Fitting a minibinder to a bacterial FadR regulator

How does a small helical protein grip a surface where greasy side chains lie among charged ones? Covering leucines and tyrosines shelters them from water, but covering a lysine or glutamate carries a cost unless a polar partner takes the water's place. That is the problem posed by this site on a FadR/GntR family transcriptional regulator from Bacillales. Every structure and binding outcome here is computed, and none is measured.

The target sequence: MEKKKVFEETMDIVVEKIKNGIWRPGQKLPALLKLAEELNVGVSTLREVLRILESKRIITIEHGRGMFIRKDMMYSNSQQEKLNSDSLIKLFEARHLLEPEFAFLAAQRAFIHELDEISRSAEKIAKHIERYESFVEEDVHFHYLIAQAAHSDILFNMFQSLEEQLLEVRKYTNLIPGTVEKAAQYHVLIAQAIKNREPERARLLMKSHLDDTISELSLTKPTVAHG

The starting minibinder: SEKERLEARLDRLEDEEEIEQKKLTKAVKEAIKKGDDDKALEILKIKSRVQRFFMRAIVAVEDAIEEVEDDDDDGDDDDDDDDLARRRRRR

Co-folded model of the target and the binder:
Amino acid sequence: MEKKKVFEETMDIVVEKIKNGIWRPGQKLPALLKLAEELNVGVSTLREVLRILESKRIITIEHGRGMFIRKDMMYSNSQQEKLNSDSLIKLFEARHLLEPEFAFLAAQRAFIHELDEISRSAEKIAKHIERYESFVEEDVHFHYLIAQAAHSDILFNMFQSLEEQLLEVRKYTNLIPGTVEKAAQYHVLIAQAIKNREPERARLLMKSHLDDTISELSLTKPTVAHG
Amino acid sequence: SEKERLEARLDRLEDEEEIEQKKLTKAVKEAIKKGDDDKALEILKIKSRVQRFFMRAIVAVEDAIEEVEDDDDDGDDDDDDDDLARRRRRR
Repeated sequence: MEKKKVFEETMDIVVEKIKNGIWRPGQKLPALLKLAEELNVGVSTLREVLRILESKRIITIEHGRGMFIRKDMMYSNSQQEKLNSDSLIKLFEARHLLEPEFAFLAAQRAFIHELDEISRSAEKIAKHIERYESFVEEDVHFHYLIAQAAHSDILFNMFQSLEEQLLEVRKYTNLIPGTVEKAAQYHVLIAQAIKNREPERARLLMKSHLDDTISELSLTKPTVAHG
Repeated sequence: SEKERLEARLDRLEDEEEIEQKKLTKAVKEAIKKGDDDKALEILKIKSRVQRFFMRAIVAVEDAIEEVEDDDDDGDDDDDDDDLARRRRRR
């Protein structure tokens, strides 16, 4: 009982660091003993967790070089099967129907303080990328601010039902090289169009942003059953 | 080795994309600063085309690496197995 609980807790700690991008594809991890000390977990428990992650091709142990997060984790990692291309495409279909219209309505309806909040959010996201910080929650927040500023309660409630799934999707797209940087620039343009009260342009820019994101997901290796 | 050569090519592709993307990001930021939103969007679309080009090149190299690993399975010779080499043969 206690061994199983400690193992599950250790697994959760390690997996969360990988999912949140704290440990990046290609990154070298500390040696087993040092890592166990840093995580405050038992060495034998951590060894079992790492062995499982190696068998699932999430990490690699290179003789004489140490342990690494695999560079291709997002392309062939079966641990991320729940975000297969079909599920991601259907989620982005819902986003394509709602978020460009939120941007359109926000450009028409946002209060002045909401325009300022949206602009500050876009600027904050750009700073996070430059400082090498996870921006997943900031990205979700940017889109949330726009949806809220659209002042359509029914559409907003529909969008809120997707919030948890959107957070999970962004954890994976953050791992695609270049996606985060492009998203930050799209966010600045979208925020400017909303601030300038240009509804059609805000819709176009949000649609372009979302089209670009789904195109990137289609280029990643599909989640094929890897044994 | 062929695998090491392909892995080096993979690293070069990733580095080349990073260099090109940094140039395009600078151009996007300059266009935004000047208020030229149409040019900024055009450059963002160029960034996406560049990303797709490099992604396809990277996938092709990754597939070649997998083919080298699968060819190692043709041998029933002596082999230095480890946890990952169960699907590979050195000979």

At the outset, the binder's first two helices lay Val28, Ile32, Leu41 and Leu44 against the target's Gln185, Tyr186, Val188, Leu189 and Leu205. Each variant makes one substitution in the working design, the best binder predicted so far.

With leucine in place of the binder's Met55, predicted affinity is about the same. Methionine, on the second helix, touches the target's Tyr75 and Leu219. The shorter, branched leucine keeps only Leu219 as the pose shifts, and the starting sequence remains the working design.

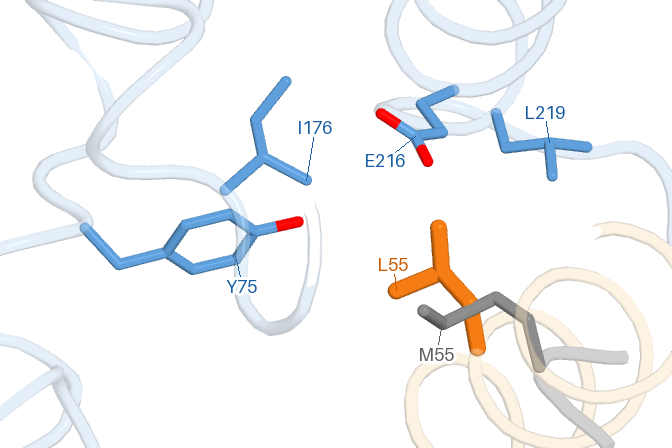
Leucine in place of Met55 near target Tyr75 and Leu219, with the old side chain gray, the new one orange and target residues blue. The close-ups each come from a single predicted structure, whose polar contacts are dashed; the discussion ignores those that don't recur across predictions.

Leucine in place of Glu62 leaves the modelled hold on the target tighter. Glutamate, further along the second helix, has no consistent partner, whereas leucine rests against the target's Tyr75, a natural match for a hydrocarbon side chain. The binder also resettles, bringing its Glu7 and Asp11 to the target's Arg57, so the gain may have several sources. Leu62 joins the working design.

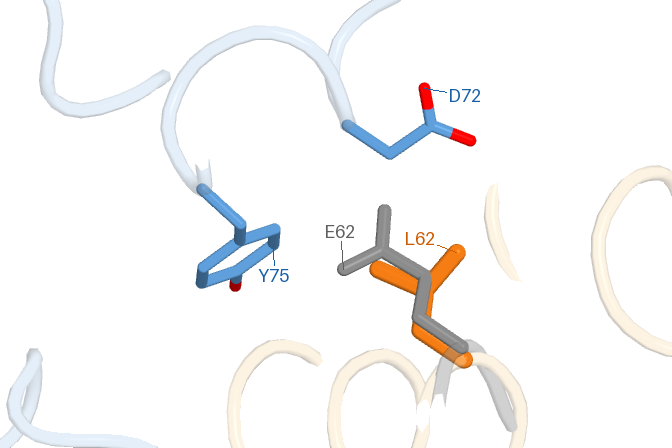
Leucine in place of Glu62 beside target Asp72 and Tyr75, with the old binder overlaid on the new pose.

In this model, threonine in place of Asp80 appears to leave binding no better or worse. Neither residue at this binder loop position makes lasting contact with the target, and aspartate stays.

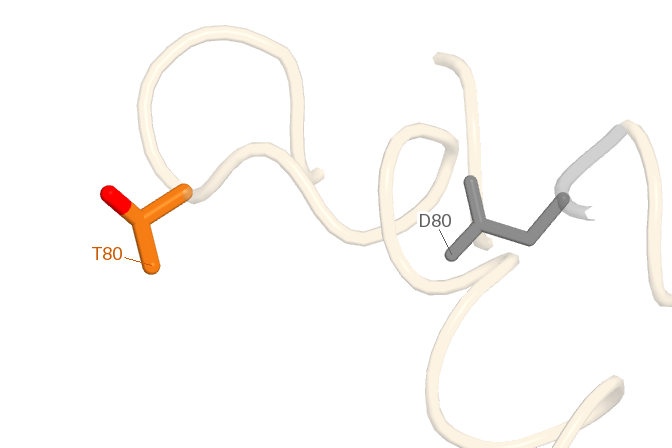
Threonine in place of Asp80, with the old binder overlaid on the new pose and no target residue close enough to draw.

Putting tryptophan in place of Met55 should make little difference to binding. Methionine now touches the target's Tyr75, Leu219 and Thr220. The large ring keeps these, adds Met74, Ile176 and Pro177, and hydrogen-bonds to the backbone of Leu219. The extra contact brings no clear predicted gain, so methionine stays.

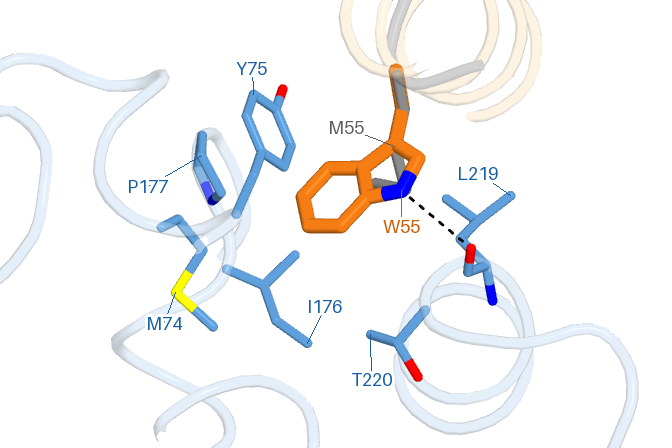
Tryptophan in place of Met55 among target Met74, Tyr75, Ile176, Pro177, Leu219 and Thr220.

With alanine in place of Glu14, computed binding comes out about equal. This first-helix glutamate forms a salt bridge with the target's Arg70 but also presses against the like-charged Asp72. Alanine gives up both and touches the target's Lys71, so lost attraction and relieved repulsion may cancel. Glutamate is retained.

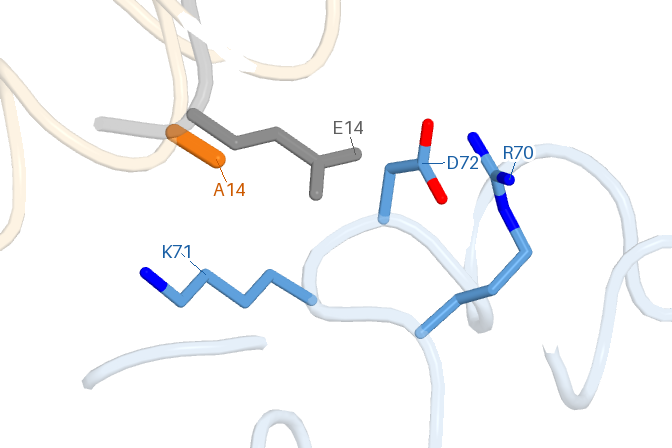
Alanine in place of Glu14 near target Arg70, Lys71 and Asp72.

By the model's reckoning, proline in place of Glu66 gives about as good a binder as the working design. Neither residue has a steady target partner. Proline can disrupt a helix, and the pose does move, but without evident cost. The substitution is not kept.

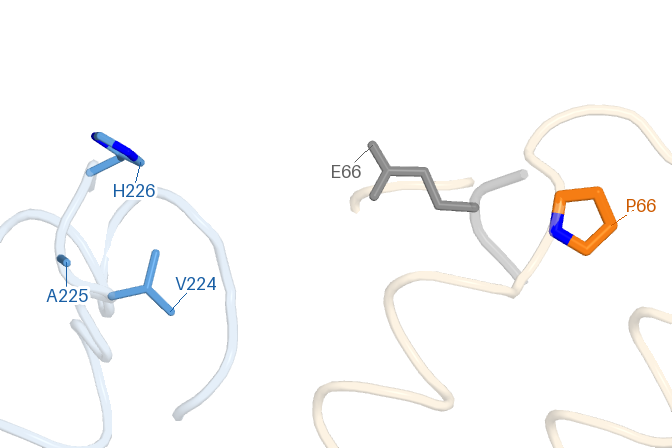
Proline in place of Glu66 near target Val224, Ala225 and His226.

Lysine in place of Arg52 seemingly leaves predicted affinity unchanged. Both second-helix side chains lie against the target's Leu219, despite a shift in pose. Each has a hydrocarbon stem beneath its positive charge, which may be all this contact needs. Arginine stays.

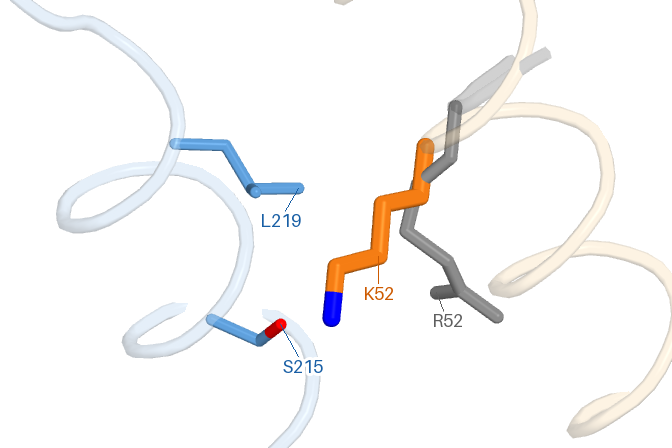
Lysine in place of Arg52 beside target Ser215 and Leu219.

Proline in place of Arg86 leaves the modelled grip much as it was. This third-helix position engages the target with neither residue. The binder's nearby Leu84 comes to touch the target's Met73, but the working design does not change.

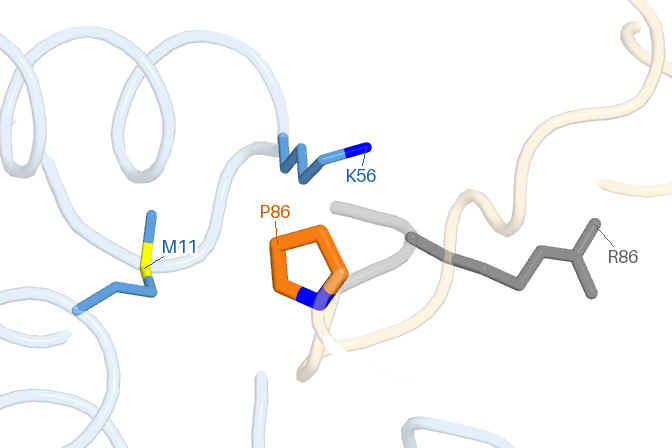
Proline in place of Arg86, with target Met11 and Lys56 drawn and the old binder overlaid on the new pose.

Isoleucine in place of Leu84 appears to bind neither better nor worse in the model. Leucine has no stable contact in the working design, while isoleucine meets the target's Ile18, Lys19 and Met73. These third-helix contacts apparently add little, and leucine remains.

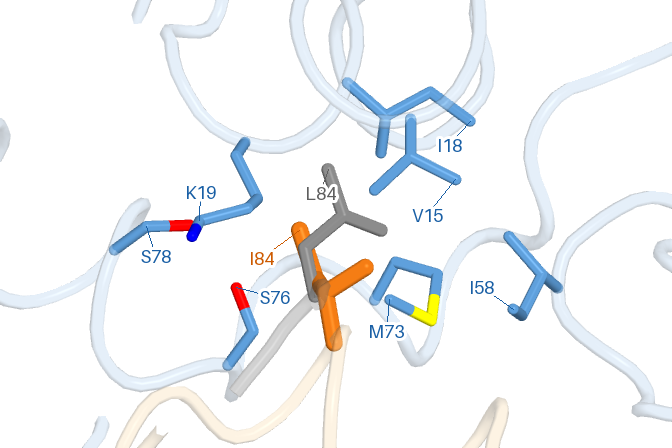
Isoleucine in place of Leu84 near target Ile18, Lys19 and Met73.

Tryptophan in place of Glu17 is expected to make binding far tighter. The first-helix glutamate has no regular partner, but tryptophan lies against the target's Lys71 and Pro177. A broad aromatic face suits both a lysine's long stem and a proline's ring. Nearby, the binder's Glu14 gains a hydrogen bond to the backbone of Lys71, and its Glu18 pairs with that lysine's charge. A few second-helix contacts are lost, but the new cluster seems to outweigh them. Trp17 joins Leu62 in the working design.

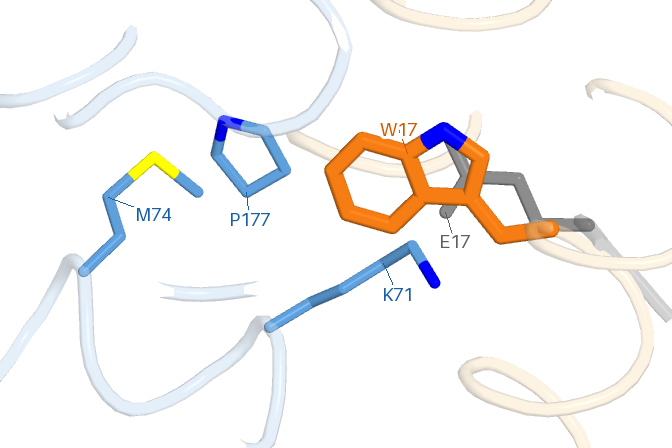
Tryptophan in place of Glu17 beside target Lys71, Met74 and Pro177.

With threonine in place of Val28, predicted binding comes out far weaker. The two are similar in shape, and both touch the target's Gln185 from the first helix. Threonine trades a methyl for a hydroxyl, which may be costly to shield from water. The pose shifts and the binder lets go of the target's Arg57, though that also happened without penalty with alanine at position 14. Valine stays.

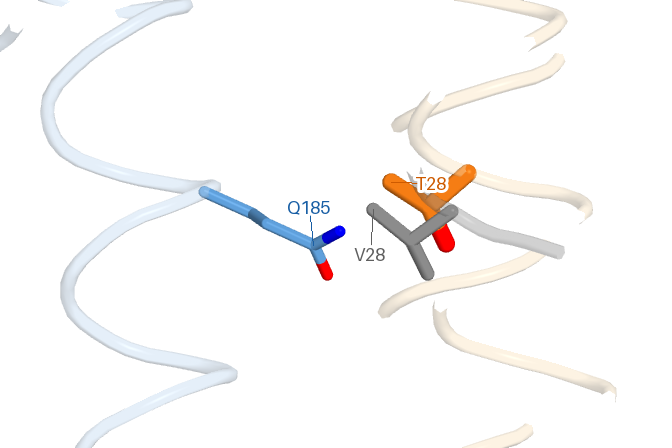
Threonine in place of Val28 against target Gln185.

Alanine in place of Glu14, now with Trp17 present, gives a far weaker binder by the model's reckoning. In this setting glutamate lies against the target's Arg70 and Lys71 and hydrogen-bonds to the backbone of Lys71 and Asp72. Alanine holds no steady contact at all. The same substitution was neutral earlier, which suggests that Glu14 has become more valuable alongside tryptophan. It is kept.

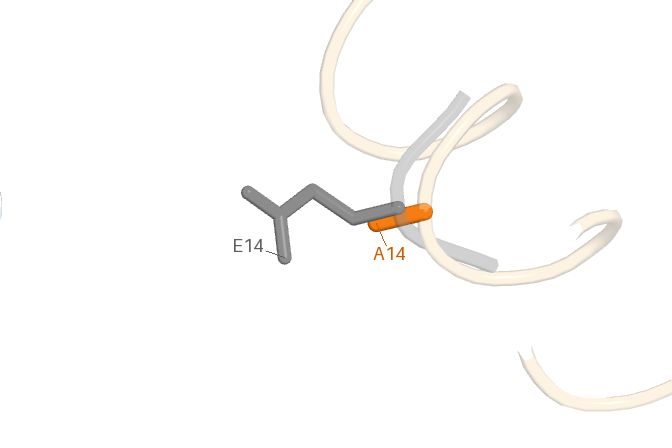
Alanine in place of Glu14, with the old binder overlaid on the new pose and no target residue close enough to draw.

Aspartate in place of Glu14 seemingly matches the working design's predicted affinity. The shorter acid gives up the target's Arg70 and Asp72 but stays against Lys71, with a salt bridge and a hydrogen bond from the binder's backbone. Either acid can apparently anchor this spot where alanine no longer does. Glutamate remains.

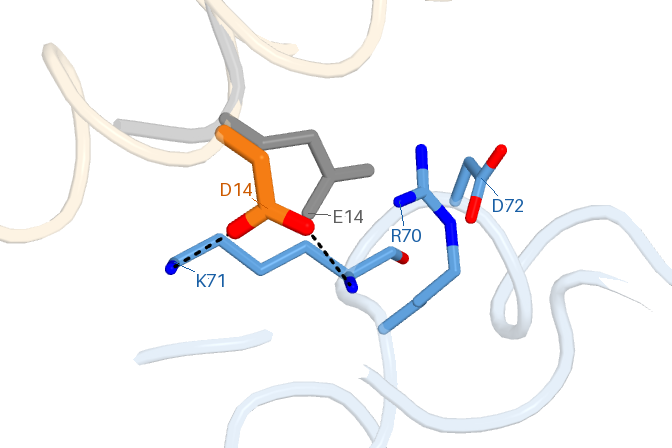
Aspartate in place of Glu14 near target Arg70, Lys71 and Asp72.

Phenylalanine in place of Leu41 leaves the computed hold about as it was. Leucine, on the second helix, sits against the target's Tyr186, Leu204 and Leu205. The ring keeps these and reaches Ser208 as the pose adjusts. This hydrophobic patch seems to accept either size, and leucine is retained.

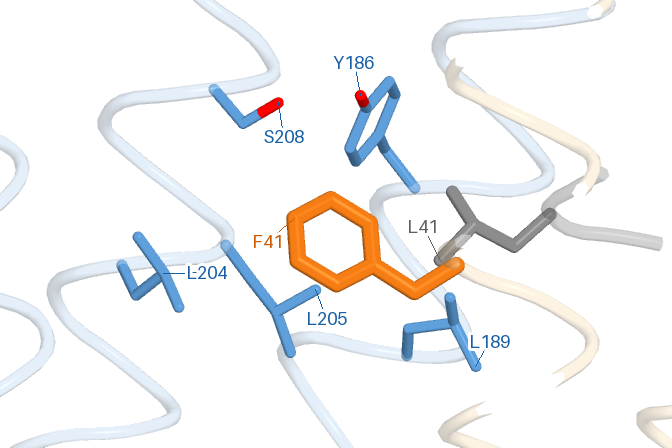
Phenylalanine in place of Leu41 among target Tyr186, Leu204, Leu205 and Ser208.

Leucine in place of Met55, now alongside Trp17 and Leu62, appears to bind worse in the model. Methionine here touches the target's Met74, Ile176, Glu216 and Leu219, and its backbone hydrogen-bonds to Tyr75. Leucine touches Tyr75, Glu216 and Leu219, but loses Met74, Ile176 and the hydrogen bond in a shifted pose. Methionine's flexible reach may matter now because it has partners it lacked when this swap was neutral. It stays.

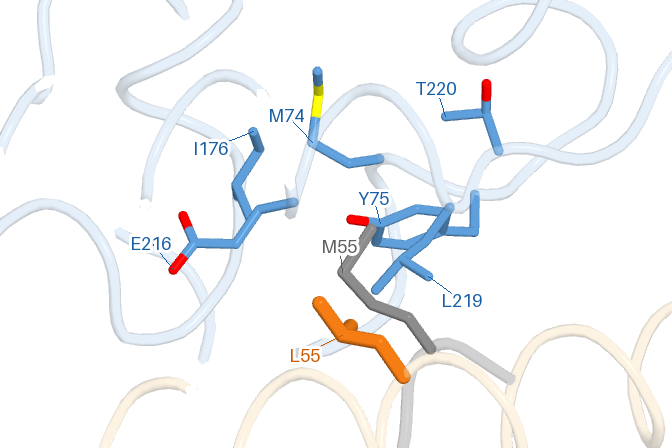
Leucine in place of Met55 among target Met74, Tyr75, Ile176, Glu216 and Leu219.

Serine in place of Leu10 should make binding far weaker, according to the prediction. Both residues only graze the target's Arg57, Arg70 and Asp72, so direct contacts do not explain the drop. Leucine may help the first helix keep its shape, since serine is a poorer helix former. Leucine is kept.

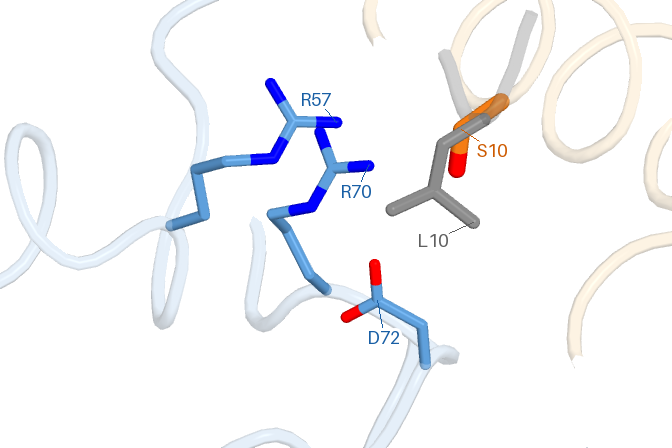
Serine in place of Leu10 near target Arg57, Arg70 and Asp72.

The best design overall carries tryptophan in place of Glu17 and leucine in place of Glu62, and is predicted to bind far better than the start.

Its sequence: SEKERLEARLDRLEDEWEIEQKKLTKAVKEAIKKGDDDKALEILKIKSRVQRFFMRAIVAVLDAIEEVEDDDDDGDDDDDDDDLARRRRRR

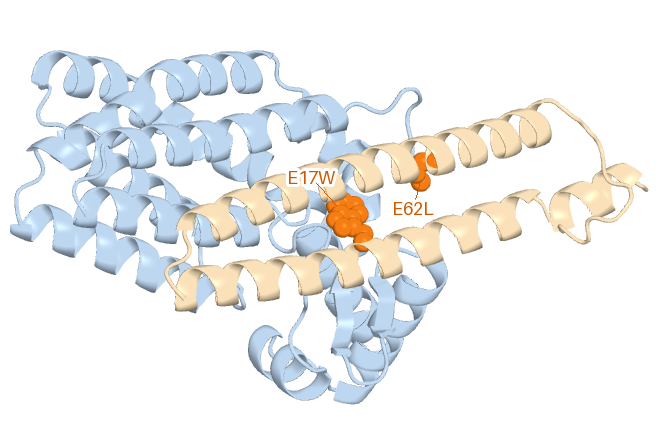
The whole final complex, with the target pale blue, the binder pale orange and side chains that differ from the start as orange spheres.

For this target, the predictions favor an aromatic side chain at binder position 17, against the target's Lys71 and Pro177, supported by glutamate or aspartate at position 14. On the second helix, they favor leucine at 62 against the target's Tyr75, methionine at 55 reaching its Met74 and Ile176, and leucine or phenylalanine at 41 beside its Tyr186 and Leu205.

They disfavor threonine at binder position 28 and serine at 10, where valine and leucine do much better, and, once Trp17 is present, alanine at 14 or leucine at 55. Extra bulk at 55 and the changes tried in the loop and third helix bring no predicted benefit. Above all, a substitution that looks harmless in one design needs testing again when its neighbors change.